The target is a phospholipase/carboxylesterase/thioesterase domain-containing protein from Alphaproteobacteria, or possibly one domain of it: MTMIKTLTFEKILPEKKVENIVVFLHGYGANGNDLLGIGHHWKEQLPNTLFISPNAPFKTEWGQESFQWFDLTSIAPEKIGEGLFKAGPYLNKFVDEIINSFSIPSDRIIFVGFSQGTMMALNHLCKREKPCAGIIGYSGLLFENEDFDNQIKSKFPINLFHGMDDEVINYNFSIKAFEKLKSLGFEIEHKIQKKLGHGIDENGLNYGLKFIKKIFCI

The starting design is a 68-residue minibinder: RGDLPPEEAERTFERHLELAREARAVAESEEGTEETQLLFNLLKDIARRLYPRNFSDDEAAFQAKLAQ

A model of the two together, with the target as the first chain:
Amino acid sequence: MTMIKTLTFEKILPEKKVENIVVFLHGYGANGNDLLGIGHHWKEQLPNTLFISPNAPFKTEWGQESFQWFDLTSIAPEKIGEGLFKAGPYLNKFVDEIINSFSIPSDRIIFVGFSQGTMMALNHLCKREKPCAGIIGYSGLLFENEDFDNQIKSKFPINLFHGMDDEVINYNFSIKAFEKLKSLGFEIEHKIQKKLGHGIDENGLNYGLKFIKKIFCI
Amino acid sequence: RGDLPPEEAERTFERHLELAREARAVAESEEGTEETQLLFNLLKDIARRLYPRNFSDDEAAFQAKLAQ
């Protein structure tokens, strides 16, 4: 019997009582520290928010401190779906444990992904029975296996941000994600940023912060 | 980032470069789809990120190796 271990993580504690949580989900080959700089950027305007950034469950072959949500060692696109399915239980365990440890309900947690982390968030979190507070998806896409629509158990607000010049994940995938999620009844907002590649600029940070403030009523 | 010994880092780069070349071949074939093109771009990005660890940041040099 294989035991699902909880994820290791980095955090930024707020100065005030923890009332909300923001969880960062990093991209392929990175680690929990990668997106934590965004938390430092936002924290002065979110004084009751705990920022938590787990390491994805699997190491890459790049060396120490390099993690992935799913493997990218195959030319078969269906392997992406298999990888997301394999990672799901790890994210579930982590989320359940932070809810319990901090006594913060699921609907007070926003997830913020980048690239592979956005794919993980969009594919998986709607399969949880209790909704999160929302998702901010940077530079990602919605991976849809055949059963995706039938696996949705909860809905929540979503904010998508994508660079127009992204040569890693073309921005049309972000548009498709927006259109699909809207058709499924998600409350969703979307921005394509001119003169931006695969990354997050100041406009993207401000767009995400505005969403967080709206959702947490700050 | 790039904390592997130099020879292991080189082997890792070459493995990912070959995978990117295989993905390109599929994406450019009659069997190519939007998904195979996405996968090629993802695998190419991985190889590119490994290239700076081993060599200069010269994009042209990387593109030349990819084209081989």

The binder's first two helices meet a site made mostly of loops, around target Y28, E61–Q64, L72–P77 and V168–I169, with target F173 and K176 on a helix. All structures and changes in binding described here are computed, not measured. Every mutation is in the binder, as is every residue not marked as the target's.

Good or bad for predicted binding: D3→E, E34→Y, L39→V and R49→Y? D3 grazes target W62 and G63, E34 salt-bridges target K176, L39 rests against target I75–P77, and R49 hydrogen-bonds to the target's Y28 backbone.

Prediction: Very bad. The variant cannot be placed reliably on the target. Lost polar contacts may contribute, but no single mutation can be blamed.

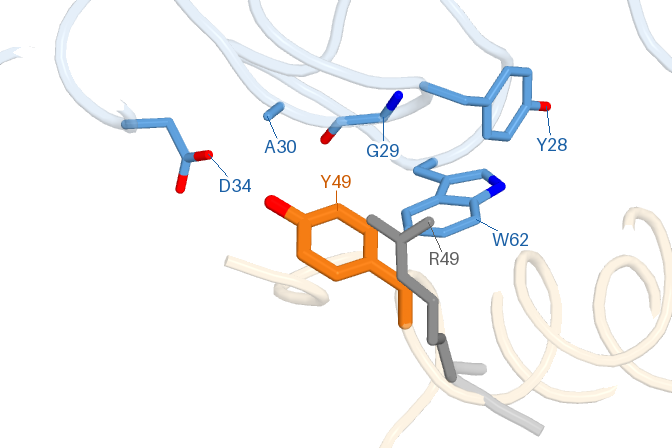
R49→Y overlaid on the earlier pose near target Y28 and W62, with the old side chain gray, the new orange and target residues blue. Only one of the repeated predictions is pictured each time, with dashes for its possible hydrogen bonds; the text follows the consensus of the predictions, so the two can differ.

Would L19→V be expected to mature affinity? L19, in helix 1, lies against target T73, S74 and I75.

Prediction: No, it erodes affinity. Valine keeps only target T73, probably because it is too short to reach the rest.

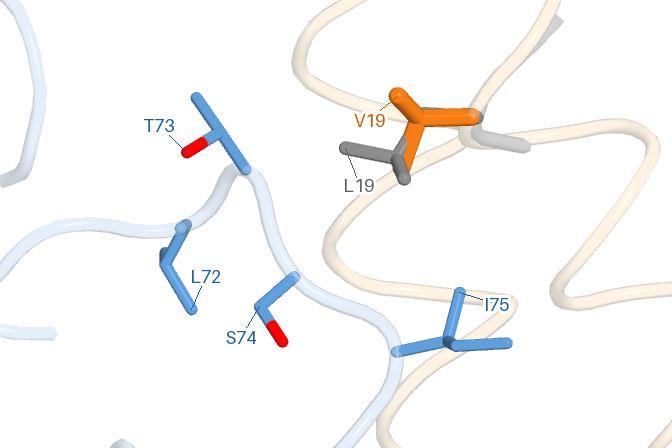
L19→V beside target L72–I75.

How do L19→T, L39→F, D45→M and I46→W affect the modelled bound state? L19 and L39 cover target T73–P77, D45 meets target V168, and I46 sits among target Y28, W62 and L72.

Prediction: It is greatly destabilised, and no dependable pose emerges. The new rings may crowd the interface, though their effects are not isolated.

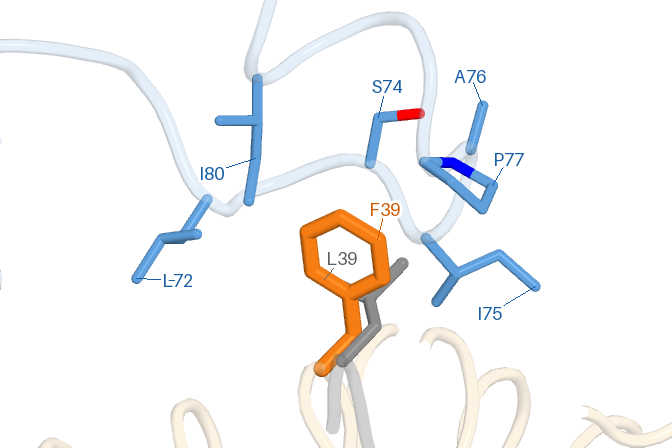
L39→F near target I75, A76 and P77.

How does computed binding shift, if at all, with H16→Y, L39→Q, L42→I and L50→F? H16 hydrogen-bonds to target E61, while the leucines touch target I75–P77, I169 and W62, respectively.

Prediction: It shifts upward, making this the best design so far. Y16 keeps the hydrogen bond and lies against target E61, W62 and T73. Q39 hydrogen-bonds to the target backbone at L72 and I75, I42 meets target L72, and F50 touches target G29 and W62. Broader rings and an amide suited to exposed backbone plausibly help, but the mutations share the credit.

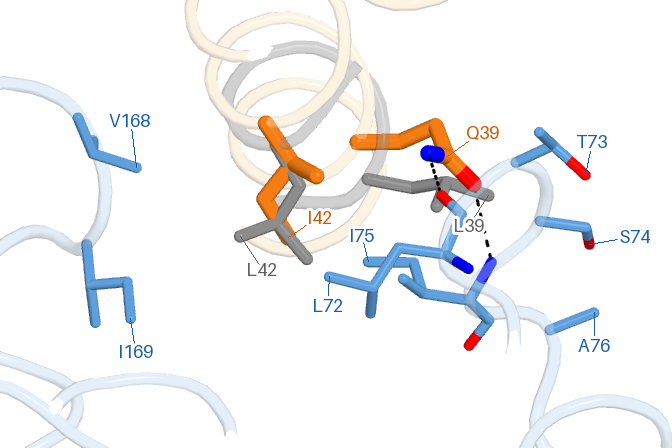
L39→Q and L42→I near target L72, I75 and I169.

Are D3→H, R15→Y, I42→V and F50→Y good or bad for predicted binding? D3 hydrogen-bonds to the target backbone at W62 and Q64, R15 salt-bridges target E61, I42 touches target L72, and F50 meets target G29 and W62.

Prediction: Bad. Y50 adds hydrogen bonds to target E61 and W62, but the salt bridge and the bond to target Q64 disappear. Those losses may outweigh the gains.

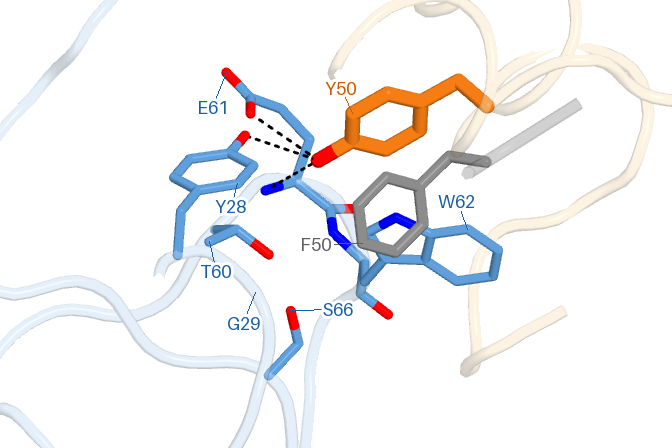
F50→Y near target G29, E61 and W62.

Would E34→A count as affinity-maturing in the model? E34, in helix 2, leans on target F173 and pairs with target K176.

Prediction: No, affinity stays about flat, and E34 is retained. Alanine loses the salt bridge and only brushes target F173, suggesting that these contacts add little.

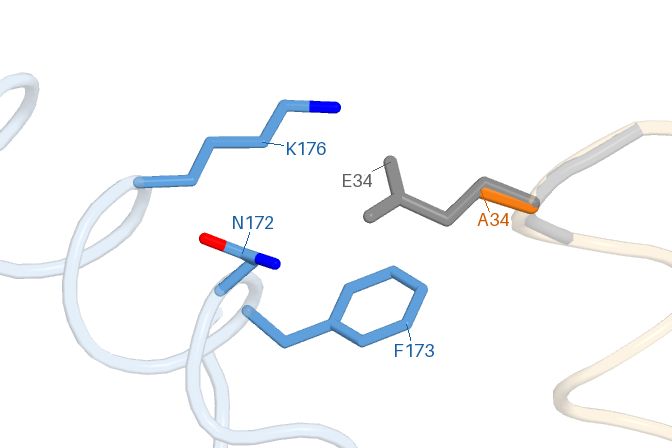
E34→A beside target N172, F173 and K176.

What do L4→M, E35→A, L43→A and F50→Y do to the computed bound state? L4 and F50 both contact target W62, E35 salt-bridges target K176, and L43 skims target L72 and T73.

Prediction: They destabilise it severely. With no trustworthy pose, there are no contacts to explain why.

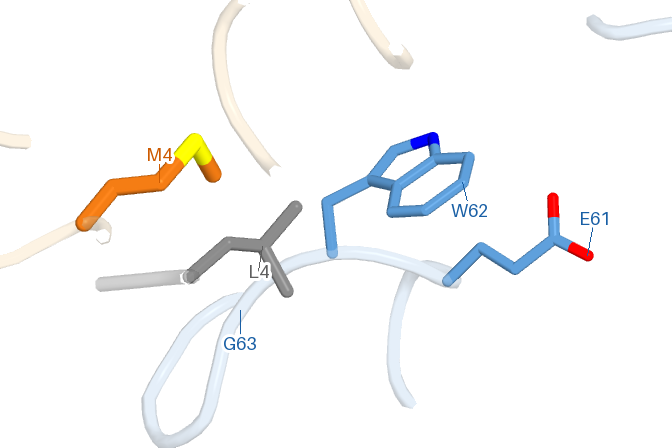
L4→M beside target E61, W62 and G63.

Does predicted binding shift with I42→E? I42, in helix 2, rests against target L72.

Prediction: It shifts sharply downward. Glutamate touches target L72 and V168, but the binder moves, and L38 loses target I75. The likely cause is the cost of placing a charge among hydrophobic side chains.

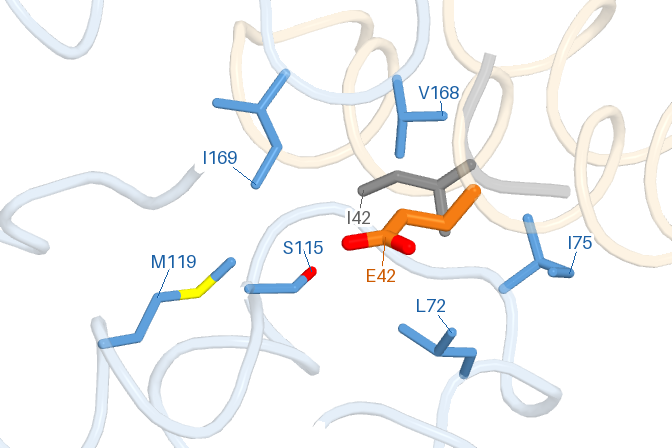
I42→E near target L72, V168 and I169.

Good or bad for modelled binding: Y16→F? Y16 hydrogen-bonds to target E61 and lies against target E61, W62 and T73.

Prediction: Neither, so Y16 stays. Phenylalanine keeps the packing without the hydrogen bond, suggesting that the ring matters more than the hydroxyl.

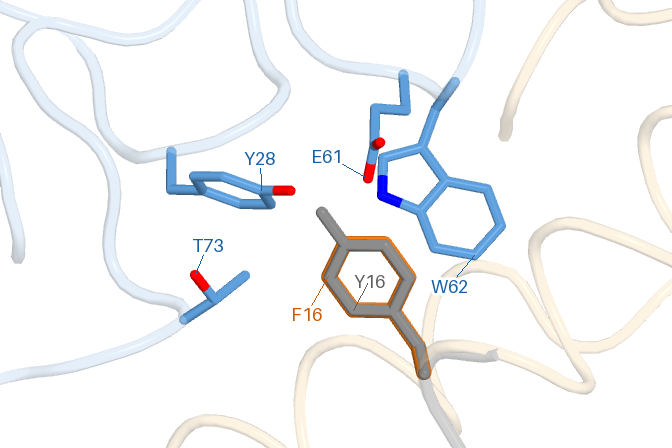
Y16→F among target Y28, E61, W62 and T73.

Would D3→E, E7→R, T12→V and Q39→L be expected to mature affinity? D3 holds target W62–Q64, E7 has no lasting target contact, T12 touches target W62, and Q39 bonds to the target's L72 and I75 backbone.

Prediction: No, they erode it heavily. E3 and L39 lack their predecessors' hydrogen bonds, V12 meets target E61 instead, and R7 remains unengaged. The missing bonds are a plausible cause, but no mutation is tested alone.

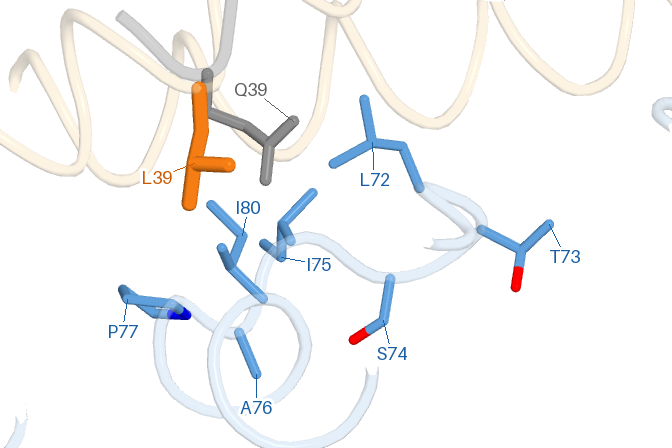
Q39→L near target L72, I75 and P77.

How would you characterise the impact of N54→Y on the modelled bound state? N54, in helix 2, makes no persistent contact with the target.

Prediction: It is stabilised, and this variant becomes the best design so far. Y54 lies against target W62 and hydrogen-bonds to its backbone. Y16 gains a bond to target Y28, while D3 loses its bond to target W62. Tyrosine probably helps by reaching a surface that asparagine cannot.

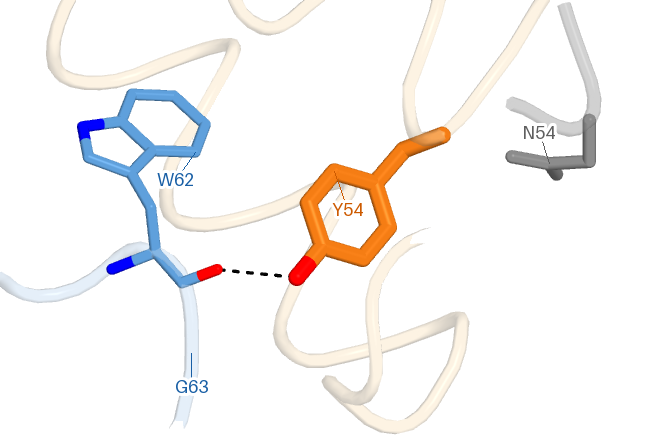
N54→Y near target W62 and G63, with the old binder overlaid on the new pose.

Which way, if any, does computed binding shift with Y16→D? Y16 now hydrogen-bonds to target Y28 and E61, and also touches target W62 and T73.

Prediction: Downward. Aspartate hydrogen-bonds to target W62 but gives up the packing that phenylalanine preserves. That loss probably hurts, as may a negative charge near target E61.

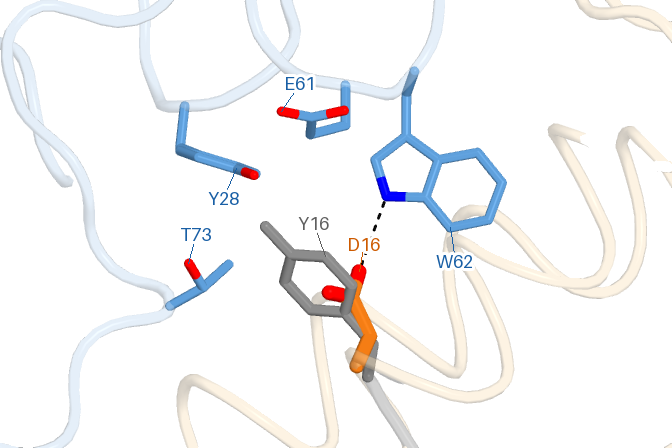
Y16→D among target Y28, E61, W62 and T73.

Good or bad for predicted binding: D3→E, T12→V, E35→Q and F40→Y? D3 contacts target G63 and Q64, T12 meets target E61 and W62, E35 grazes target I75 and K176, and F40 has no regular target partner.

Prediction: Neither, and none is kept. E3 disengages, V12 preserves the packing, Q35 bonds to the target's I75 backbone, and Y40 stays uninvolved. Tolerance of D3→E and T12→V here casts suspicion on Q39→L in the earlier variant containing them, although the backgrounds differ.

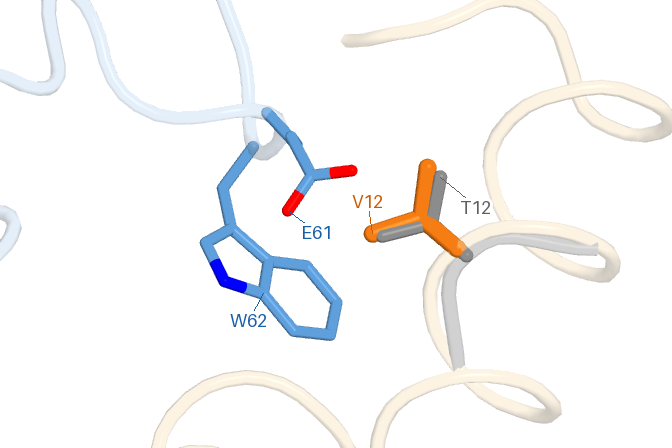
T12→V beside target E61 and W62.

Is D3→T an affinity-maturing change in the model? D3, in the binder's opening loop, touches target G63 and Q64 and bonds to the latter's backbone.

Prediction: No, affinity is essentially flat, and D3 stays. Threonine keeps the contacts with target Q64, so the charge seems dispensable.

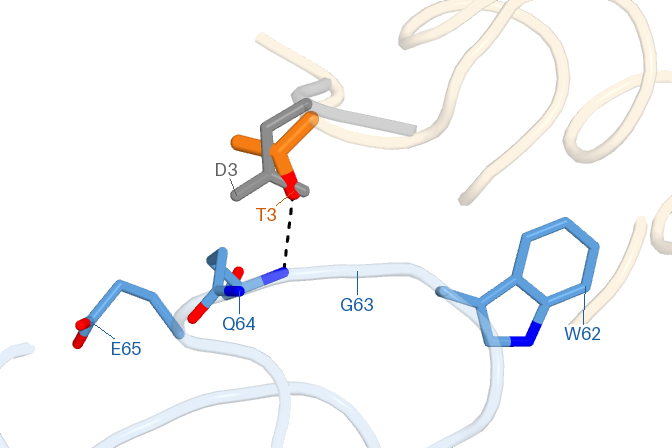
D3→T beside target W62–E65.

How does the computed bound state respond to Q39→V, R49→A, R53→E and Y54→N? Q39, R49 and Y54 all hydrogen-bond to target backbone, while R53 brushes target G29.

Prediction: It is strongly destabilised. V39 touches target I75 and P77 without hydrogen bonds, and the other new residues make no lasting contact. Releasing several target loops together probably explains the large drop.

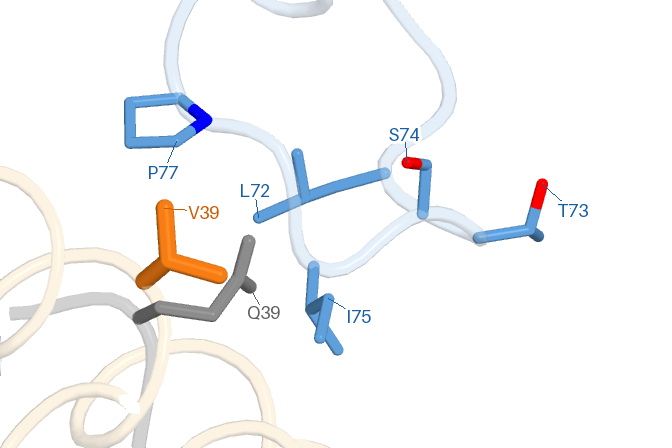
Q39→V near target L72, I75 and P77.

How does predicted binding shift, if at all, with Y54→P? Y54 rests on target W62 and bonds to its backbone.

Prediction: It shifts downward. Proline makes neither contact, and T12 and F13 also lose target W62. Removing the tyrosine is the likely cause, and proline may also disturb helix 2.

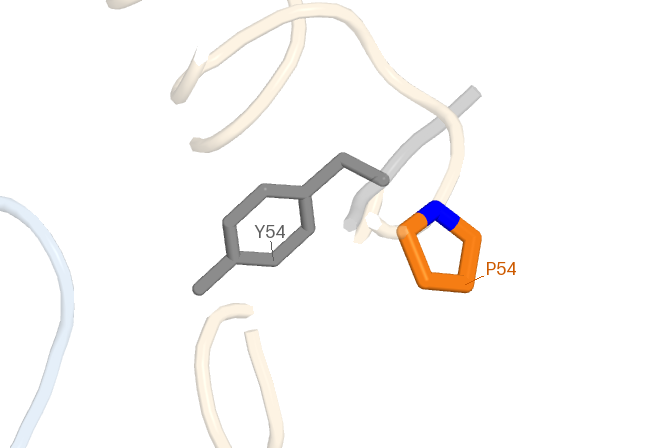
Y54→P, with the old binder overlaid on the new pose.

The best design overall carries H16→Y, L39→Q, L42→I, L50→F and N54→Y, has a confidently modelled interface, and is predicted to bind better than the start: RGDLPPEEAERTFERYLELAREARAVAESEEGTEETQLQFNILKDIARRFYPRYFSDDEAAFQAKLAQ

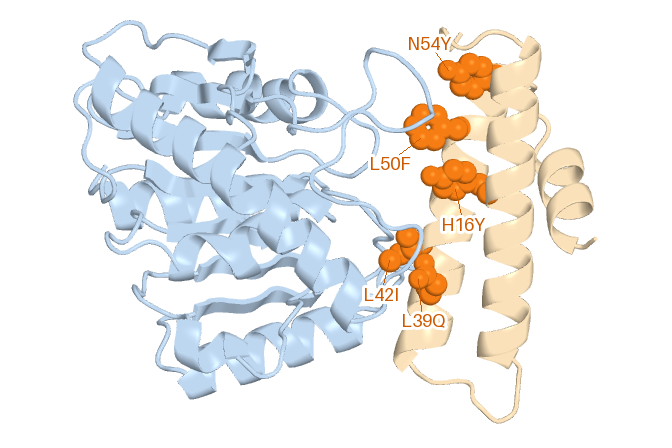
The final complex, with the target pale blue, the binder pale orange and the mutated side chains as orange spheres.

What does this target want from a binder? The predictions favor aromatic side chains around target W62, at binder positions 16, 50 and 54. Tyrosine at 54 is the only gain shown by a single mutation, while tyrosine and phenylalanine serve about equally at 16. Along target L72–I75, they favor leucine over valine at binder position 19, a hydrophobic residue at 42, and probably glutamine at 39 to bond with the backbone. R15, R49 and the hydrophobic L38 and I46 also line the interface, though none is tested alone. The charges at binder positions 3 and 34 appear optional. The predictions argue against acidic residues at 16 or 42, proline at 54, and giving up several hydrogen bonds to the target backbone at once.